User: The target is a TonB-dependent receptor from Tenacibaculum.

Target sequence: MFKKTPFFFLMIFSVALSAQISLKGKVYDEYLDPLPNVSIKSLQSTAATTSTSAGDFTLIIARKLPCIIQVSATGHKKEVIQIKSLDQELNIVLKELK

Starting antibody Fv, numbered sequentially along each chain: VH: QVQLQESGPGLVKPSETLSLTCTVSGFSVSSEPWHWVRQAPGKGLEWLGVILGTNSRDYNTPFTSRLTISVDTSKNQFSLKLSSVTAADTAVYYCARFWRRVLDHWGQGTLVTVSS VL: EIVLTQSPDFQSVTPKEKVTITCRASQSVNSYLHWYQQKPDQSPKLLIKHASTLESGIPSRFSGSGSGTDFTLTINSLEAEDAATYYCQQADSMSLTFGQGTKLEIK

The predicted pose of the binder on its target:
């Protein structure tokens, strides 16, 4: 009757699963052409991804909003963006370096 | 498959605001660049502007003071407002999708007549 | 602004003839030049993208060539259904522009 260890184990497992959020978006150049192989990184964790050939990305982060991401590609200016909401898609336009 | 449908009043009085909506199906309005193009009767095609998501707009220079393009993500629509219209704004208005620098899908077009 | 000038403005053509339409850009548009067909009371239809790539579902009698400033649309063995107005359009600039159009009629 006194095996209360399973309840504590279930509580830990539930908290860990609820800590992830998914940031989805697309990266474009200033001609609205999608950019492949763009680096998208959290500045608050080790989370990172790259954009697909269609410019799509999904970044999985373990922390709640707001979060700060860095978006960079060779030959383009870096963008640092604060993300305040999960509900909107991110359309990021990178400008070329002069 | 992407489908585009323009809607709005076919008749607008001079000096008023022309307002059109493009309903997008088969794709999210917030994930692609969307354009407005018009064609006056018997004339060529004229690009009006583009919107990408809610953040990025670019308008053809003659229209920058009169044109607003916006997105309604809840209805999966984007819209055009052109203020202070004259008879010169009478045209068929098309909405179109832009992908890899191509306008690859067009709506059927809607005629707007500016007349008293 | 990038100006596109088509030639000719109008051409009356006989079925089965080869038809050539040109588009000249005021500055290089690289390969970001597209061709559209428009029939009366219809929206424009994409024929050729990126100067020379045939759009899916378009008959192989249509072809495109060129780069930079000089572009050509060719219709080999014209069919009666090809009577339409043809437009070139550039997307090298965010400010998209169209040629003035070339109207083809059947003799």
């Amino acid at each position: 009757m006194f095996k209360k260890t399973p309840f504590f184990f279930l509580m830990i497992f539930s908290v860990a699963l609820s800590a992830q959020i998914s940031l989805k978006g697309k990266v474009y150049d200033e001609y609205l052409d999608p950019l492949p192989n763009v680096s998208i990184k959290s500045l608050q964790s080790t989370a990172a991804t790259t954009s697909t050939s269609a410019g799509d990305f999904t970044l999985i982060i373990a922390r709640k909003l707001p979060c700060i991401i860095q978006v960079s590609a060779t030959g383009h200016k870096k963008e640092v963006i604060q993300i305040k909401s999960l509900d909107q898609e991110l359309n990021i336009v990178l400008k070329e370096l002069k | 498959q992407v489908q585009l449908q323009e809607s709005g009043p076919g008749l607008v009085k001079p000096s008023e605001t022309l307002s059109l909506t493009c309903t997008v199906s088969g794709f999210s309005v917030s994930s692609e660049p969307w354009h407005w193009v018009r064609q006056a009767p018997g004339k060529g095609l004229e690009w009006l502007g583009v919107i990408l998501g809610t953040n990025s707009r670019d308008y053809n220079t003659p229209f920058t003071s009169r044109l607003t393009i916006s997105v309604d993500t809840s209805k999966n629509q984007f819209s055009l407002k052109l203020s202070s219209v004259t008879a010169a704004d009478t045209a068929v208005y098309y909405c179109a999708r832009f992908w890899r620098r191509v306008l690859d899908h067009w709506g059927q077009g809607t005629l707007v007549t500016v007349s008293s | 602004e990038i100006v596109l000038t088509q030639s000719p403005d109008f051409q009356s053509v006989t079925p089965k003839e080869k038809v050539t339409i040109t588009c000249r850009a005021s500055q290089s548009v690289n390969s970001y030049l597209h061709w559209y067909q428009q029939k009366p009371d219809q929206s424009p239809k994409l024929l050729i993208k990126h100067a020379s790539t045939l759009e899916s579902g378009i008959p192989s009698r249509f072809s495109g060539s060129g780069s930079g400033t000089d572009f050509t649309l060719t219709i080999n063995s014209l069919e009666a259904e090809d009577a339409a107005t043809y437009y070139c359009q550039q997307a090298d600039s965010m400010s998209l522009t169209f040629g003035q159009g070339t109207k083809l009629e059947i003799k």

Every structure and effect on binding described here comes from computation, not experiment.

The first mutant is VH S31L/R101H. Ser31 in CDR-H1 makes a backbone hydrogen bond to target Tyr28. Arg101 in CDR-H3 lies against target Tyr31 and Asp33, forming a salt bridge with the latter. I need a binder at least as good as the start. Does this clear that bar?

Model: No, it is predicted to fall far short. The mutant cannot be placed reliably on the target, so its contacts are unknown. Histidine is shorter than arginine and mostly neutral, so a lost salt bridge is plausible, though Leu31 may contribute. The start remains the running best.

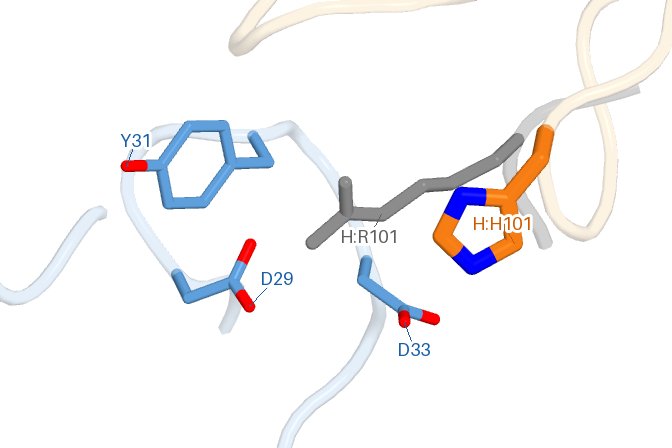
VH R101H overlaid on the earlier pose, with the old side chain gray, the new one orange, and target Asp29, Tyr31 and Asp33 blue. Here and below, any dashes link polar atoms that lie close in one sampled model; the text follows the consensus of the predictions, so the two can differ.

User: VH Ser30 makes a backbone hydrogen bond to target Asn91, and VH Phe98 rests against target Leu32. Is VH S30Y/F98L an improvement over the running best?

Model: No, it's a predicted step backward, with no dependable binding geometry. Leucine may cover target Leu32 less fully than the aromatic ring, or tyrosine may crowd CDR-H1. The two effects cannot be separated.

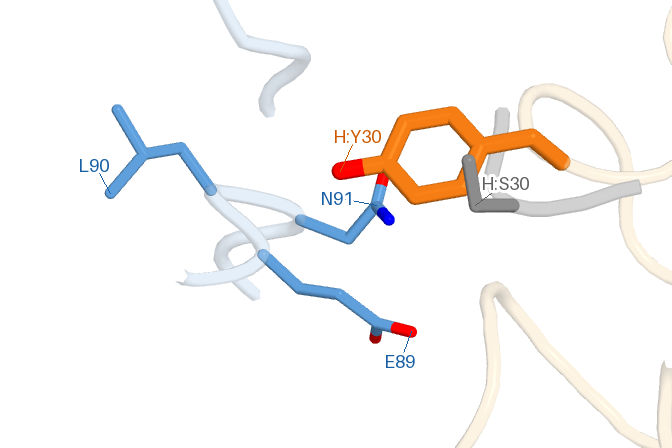
VH S30Y beside target Glu89, Leu90 and Asn91.

User: VH Pro33 sits against target Tyr28 and Leu32. VH Arg100 touches target Pro34 and hydrogen-bonds to the backbone of target Ser53. Is VH P33F/R100S worse at binding than the running best?

Model: Yes, far worse in the prediction, and its position on the target is uncertain. Phenylalanine may not fit where the compact proline sits, while serine is probably too short to reach arginine's partners.

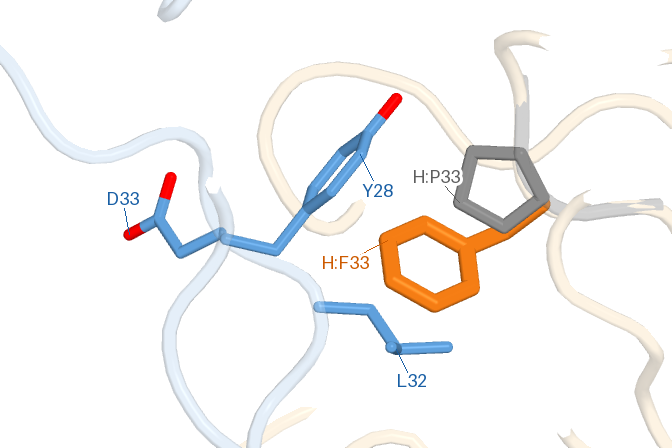
VH P33F overlaid on the earlier pose, with target Tyr28, Leu32 and Asp33.

User: VH S31Y/R101L changes the serine bonded to target Tyr28 and the arginine paired with target Asp33. Does the antibody then bind more or less avidly?

Model: Much less avidly, the modelling suggests, and no trustworthy complex emerges. Leucine offers hydrophobic surface but no charge to match the aspartate. That could explain the loss, although the bulky VH Tyr31 is also a suspect.

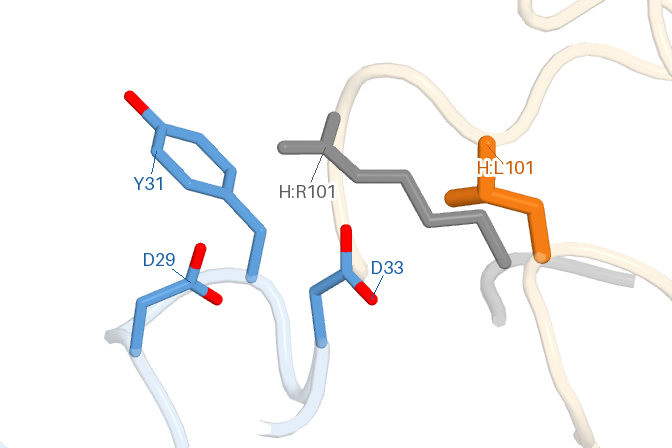
VH R101L overlaid on the earlier pose, with target Asp29, Tyr31 and Asp33.

User: VH F98D/R101I replaces the ring against target Leu32 and the arginine against target Tyr31 and Asp33. Does binding get worse or better?

Model: Far worse, by the prediction, which leaves the new contacts unresolved. Aspartate would put a charge against a hydrophobic leucine, and isoleucine cannot form a salt bridge. Either could be costly.

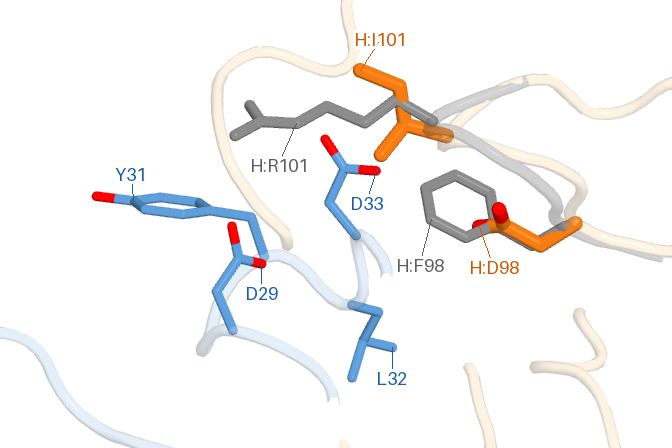
VH F98D/R101I overlaid on the earlier pose, with target Asp29, Tyr31, Leu32 and Asp33.

User: VL Met94 in CDR-L3 leans on target Glu30 and Tyr31. Does VL M94T weaken or strengthen the grip?

Model: Neither, the computed grip is essentially unchanged. Threonine keeps the contact with target Tyr31 but loses Glu30, while VH Arg101 gains a salt bridge with target Asp29. These shifts may offset each other. The substitution is not carried forward.

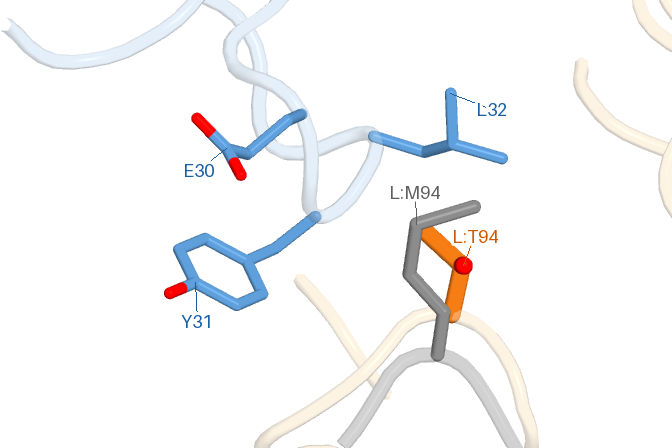
VL M94T beside target Glu30, Tyr31 and Leu32.

User: VH F98T/R101I again changes the residues facing target Leu32, Tyr31 and Asp33. Does it at least match the running best?

Model: No, it is expected to fall far short, and its placement is unreliable. Neutral threonine at VH 98 fails to rescue the pair, so aspartate's charge is unlikely to be the whole earlier problem. Every mutant so far that removes VH Arg101 fares badly, though always alongside another substitution.

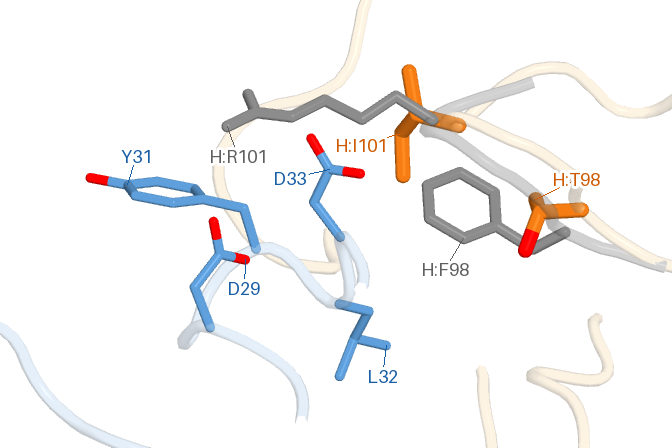
VH F98T/R101I overlaid on the earlier pose, with target Asp29, Tyr31, Leu32 and Asp33.

User: VH Glu32 forms a salt bridge with target Lys26, while VL Asp92 only grazes target Tyr31. Is VH E32I/VL D92I an improvement?

Model: No, it's a step backward in predicted binding, with no clear arrangement to inspect. Isoleucine at VH 32 may give up the salt bridge without supplying a useful replacement, but the VL substitution could matter too.

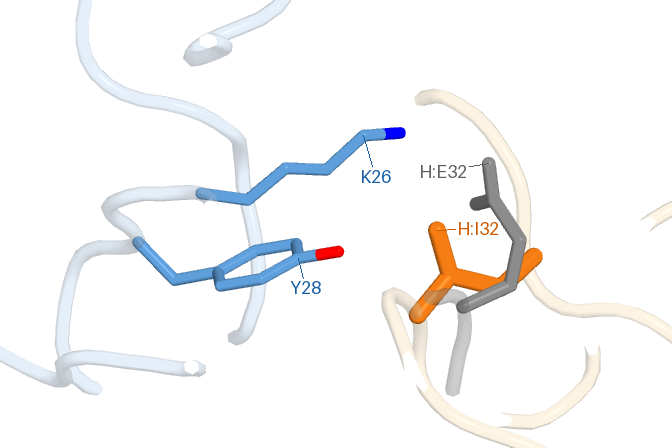
VH E32I overlaid on the earlier pose, with target Lys26 and Tyr28.

User: VH Trp99 in CDR-H3 lies against target Pro34 and Ala54. Is VH W99G worse at binding than the running best?

Model: Yes, it is predicted to be worse, and here a single substitution is responsible. The bound geometry is uncertain, but glycine removes the broad ring covering those small nonpolar residues and may also loosen the loop.

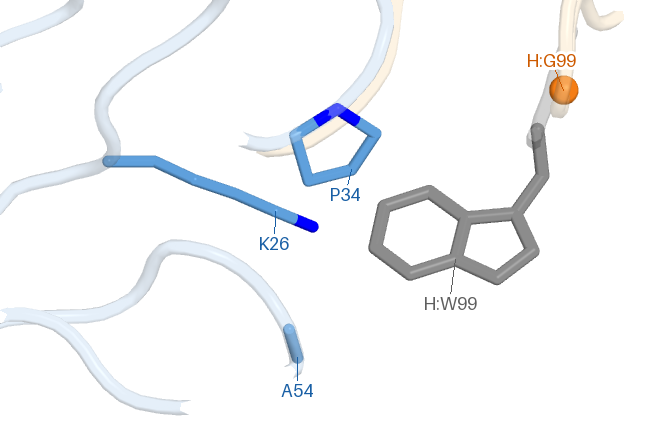
VH W99G beside target Lys26, Pro34 and Ala54.

User: VL D92L alone replaces the aspartate that skims target Tyr31. Does the antibody bind more or less avidly?

Model: Apparently neither; modelled binding looks unchanged. Leucine makes equally little contact, which suggests a tolerant edge position. Elsewhere, VH Thr54 gains hydrogen bonds to target Glu89 and VH Trp99 meets target Lys26, without evident benefit. The start is still the running best.

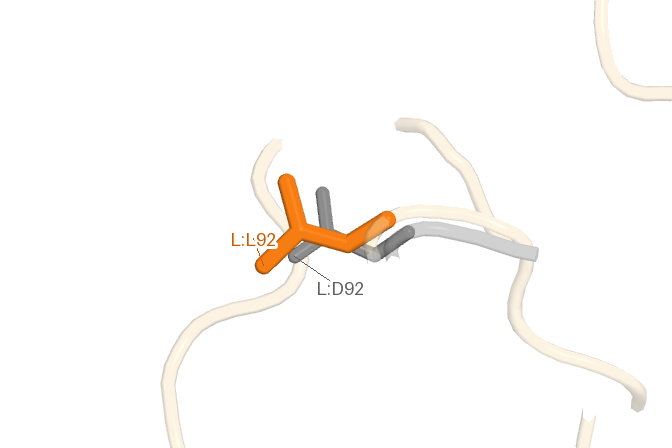
VL D92L, with no target residue close enough to be drawn.

User: VH S31M/VL M94R changes the serine bonded to target Tyr28 and the methionine against target Glu30 and Tyr31. Does binding get worse or better?

Model: Better, according to the prediction, and this becomes the running best. VH Met31 keeps the backbone hydrogen bond and adds contact with target Gly25 and Lys26. VL Arg94 lies against target Leu32, and VH Thr54 gains hydrogen bonds to target Glu89. The long, flexible side chains may reach useful new surface, but neither can take the credit alone.

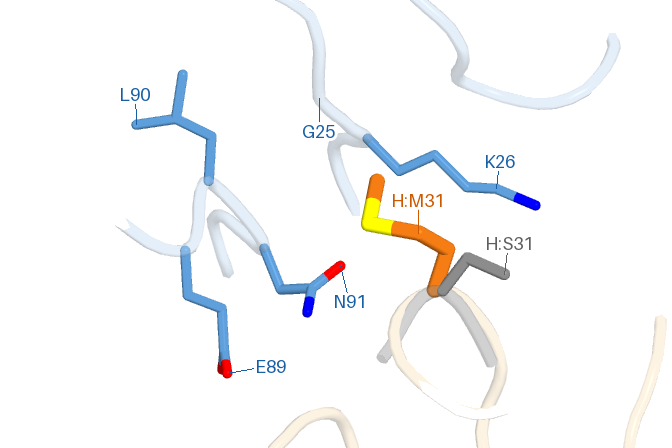
VH S31M beside target Gly25, Lys26, Glu89, Leu90 and Asn91.

User: VH Leu52 in CDR-H2 nestles against target Tyr28 and Asn91. Does adding VH L52I weaken or strengthen the grip?

Model: It greatly weakens the predicted grip, leaving no credible placement, so Leu52 stays. Isoleucine has the same size and similar hydrophobicity but branches closer to the backbone. This spot probably demands a particular shape.

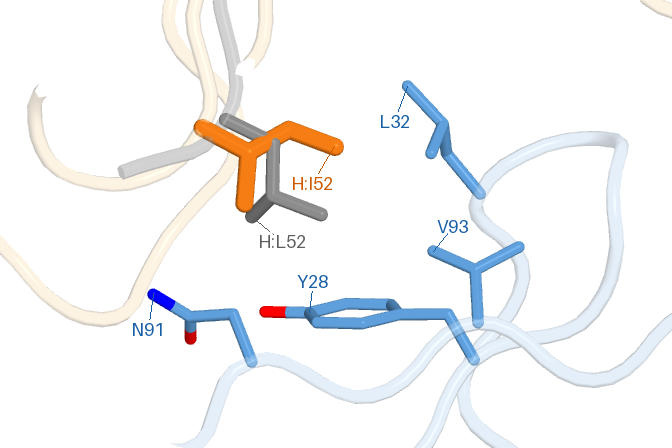
VH L52I beside target Tyr28, Leu32, Asn91 and Val93.

User: VH E32Y/VL D92Y replaces the glutamate paired with target Lys26 and the aspartate at the fringe of target Tyr31. Is it at least as good as the running best?

Model: Yes, it is predicted to surpass it, and both substitutions are carried forward. VH Tyr32 rests against target Lys26 in place of the salt bridge, while VL Tyr92 hardly meets target Tyr31. VH Ser30 gains a hydrogen bond to target Glu89 as VH Thr54 loses its bonds there.

The salt bridge thus appears dispensable. A flat ring may suit lysine's aliphatic stem better than isoleucine does, though the two mutants also differ in background and at VL 92.

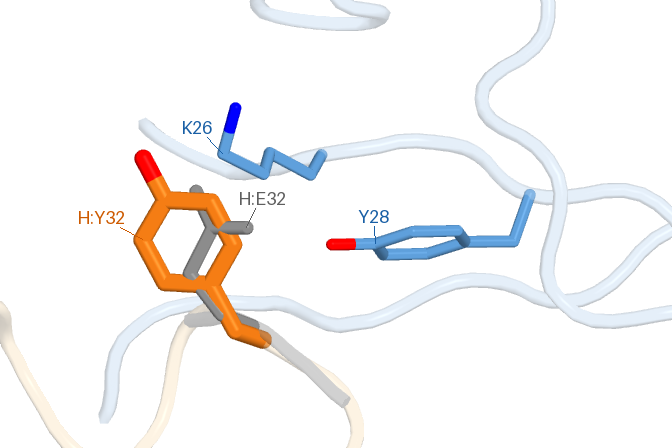
VH E32Y beside target Lys26 and Tyr28.

User: VH Ser56 in CDR-H2 scarcely reaches target Leu32 and Val93. Is VH S56F an improvement over the running best?

Model: Yes, a large predicted improvement, making it the new running best. Phenylalanine presses against both residues, probably burying a hydrophobic patch that the small, polar serine leaves exposed. VL Arg94 also gains a hydrogen bond to the backbone of target Glu30. The gain comes even though VH Met31 loses its packing with target Gly25, and VH Tyr32 with target Lys26.

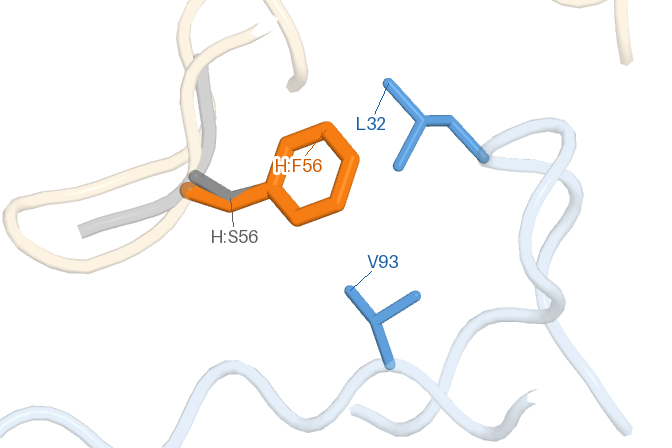
VH S56F beside target Leu32 and Val93.

User: VL Tyr92 just brushes target Tyr31. Is VL Y92H worse at binding than the running best?

Model: No, they're computed to be comparable. Histidine is similarly peripheral, so changing the ring probably alters little buried surface. Tyrosine stays.

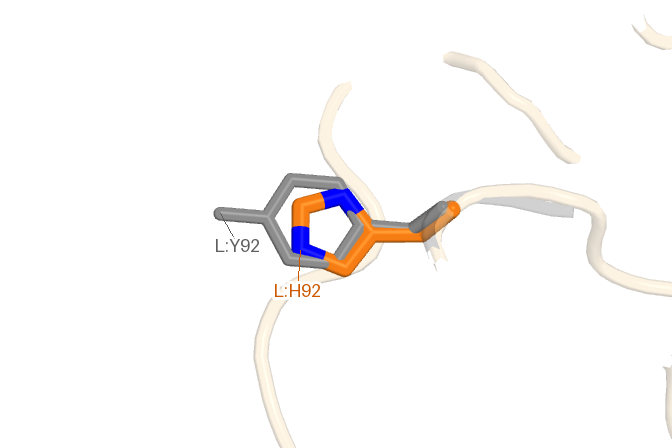
VL Y92H, with no target residue near enough to show.

User: VL Y92M swaps that same tyrosine, on the margin of target Tyr31, for a flexible chain. Is binding more or less avid?

Model: Apparently neither; predicted binding holds steady, and the running best is unchanged. Methionine also makes only glancing contact, suggesting that no ring is needed here.

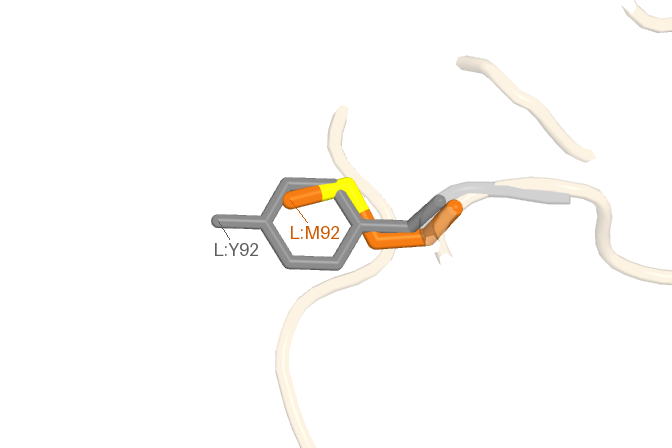
VL Y92M, with no target residue within drawing distance.

User: VH Asn55 in CDR-H2 has only marginal contact with target Glu89. Does binding get worse or better with VH N55K?

Model: Most likely neither, going by the prediction, so Asn55 stays. Lysine also only grazes the glutamate and forms no salt bridge. A nearby opposite charge probably adds little unless the groups actually pair.

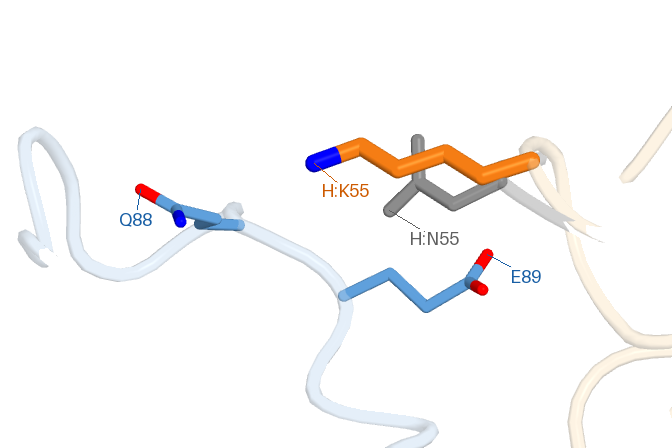
VH N55K beside target Gln88 and Glu89.

User: Which design is best overall?

Model: The one carrying VH S31M/E32Y/S56F and VL D92Y/M94R. It is predicted to bind far better than the start, and its interface is modelled with confidence.

Its sequence: VH: QVQLQESGPGLVKPSETLSLTCTVSGFSVSMYPWHWVRQAPGKGLEWLGVILGTNFRDYNTPFTSRLTISVDTSKNQFSLKLSSVTAADTAVYYCARFWRRVLDHWGQGTLVTVSS VL: EIVLTQSPDFQSVTPKEKVTITCRASQSVNSYLHWYQQKPDQSPKLLIKHASTLESGIPSRFSGSGSGTDFTLTINSLEAEDAATYYCQQAYSRSLTFGQGTKLEIK

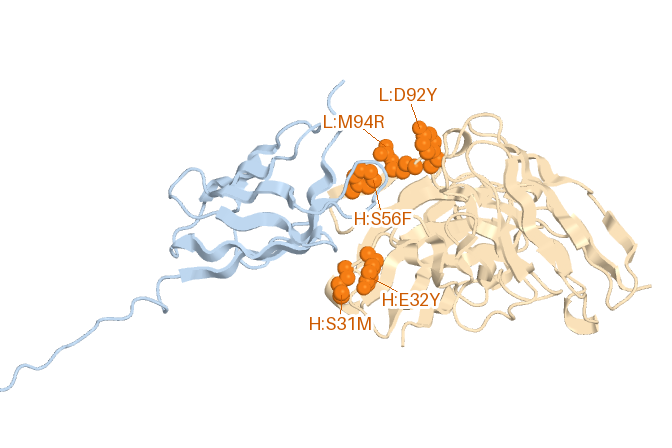
The whole final complex, with the target pale blue, the binder pale orange and the side chains that differ from the start as orange spheres.

User: What does this target want from a binder?

Model: The predictions favor hydrophobic cover around target Leu32, supplied by VH Pro33, Val50, Phe56 and Phe98, with VL Arg94 alongside. The clearest gain comes from an aromatic ring at VH 56, which also reaches target Val93. Single substitutions support keeping leucine at VH 52, against target Tyr28 and Asn91, and tryptophan at VH 99, against target Pro34 and Ala54.

Around that core, they favor arginine at VH 101, which pairs with target Asp29 and Asp33 in the final design, and at VH 100, which bonds to the backbone of target Ser53. The evidence for both comes from double mutants. Backbone hydrogen bonds also link VH Ser30, Met31 and Thr54 to target Asn91, Tyr28 and Glu89, respectively. VH Met31 with VL Arg94, and VH Tyr32 with VL Tyr92, are favored as pairs, although VL 92 accepts varied side chains. VH 55 takes lysine as readily as asparagine.

The predictions argue against isoleucine at VH 52 and glycine at VH 99 and, less conclusively, against enlarging VH Pro33, removing the ring of VH Phe98 or giving up either CDR-H3 arginine at the interface.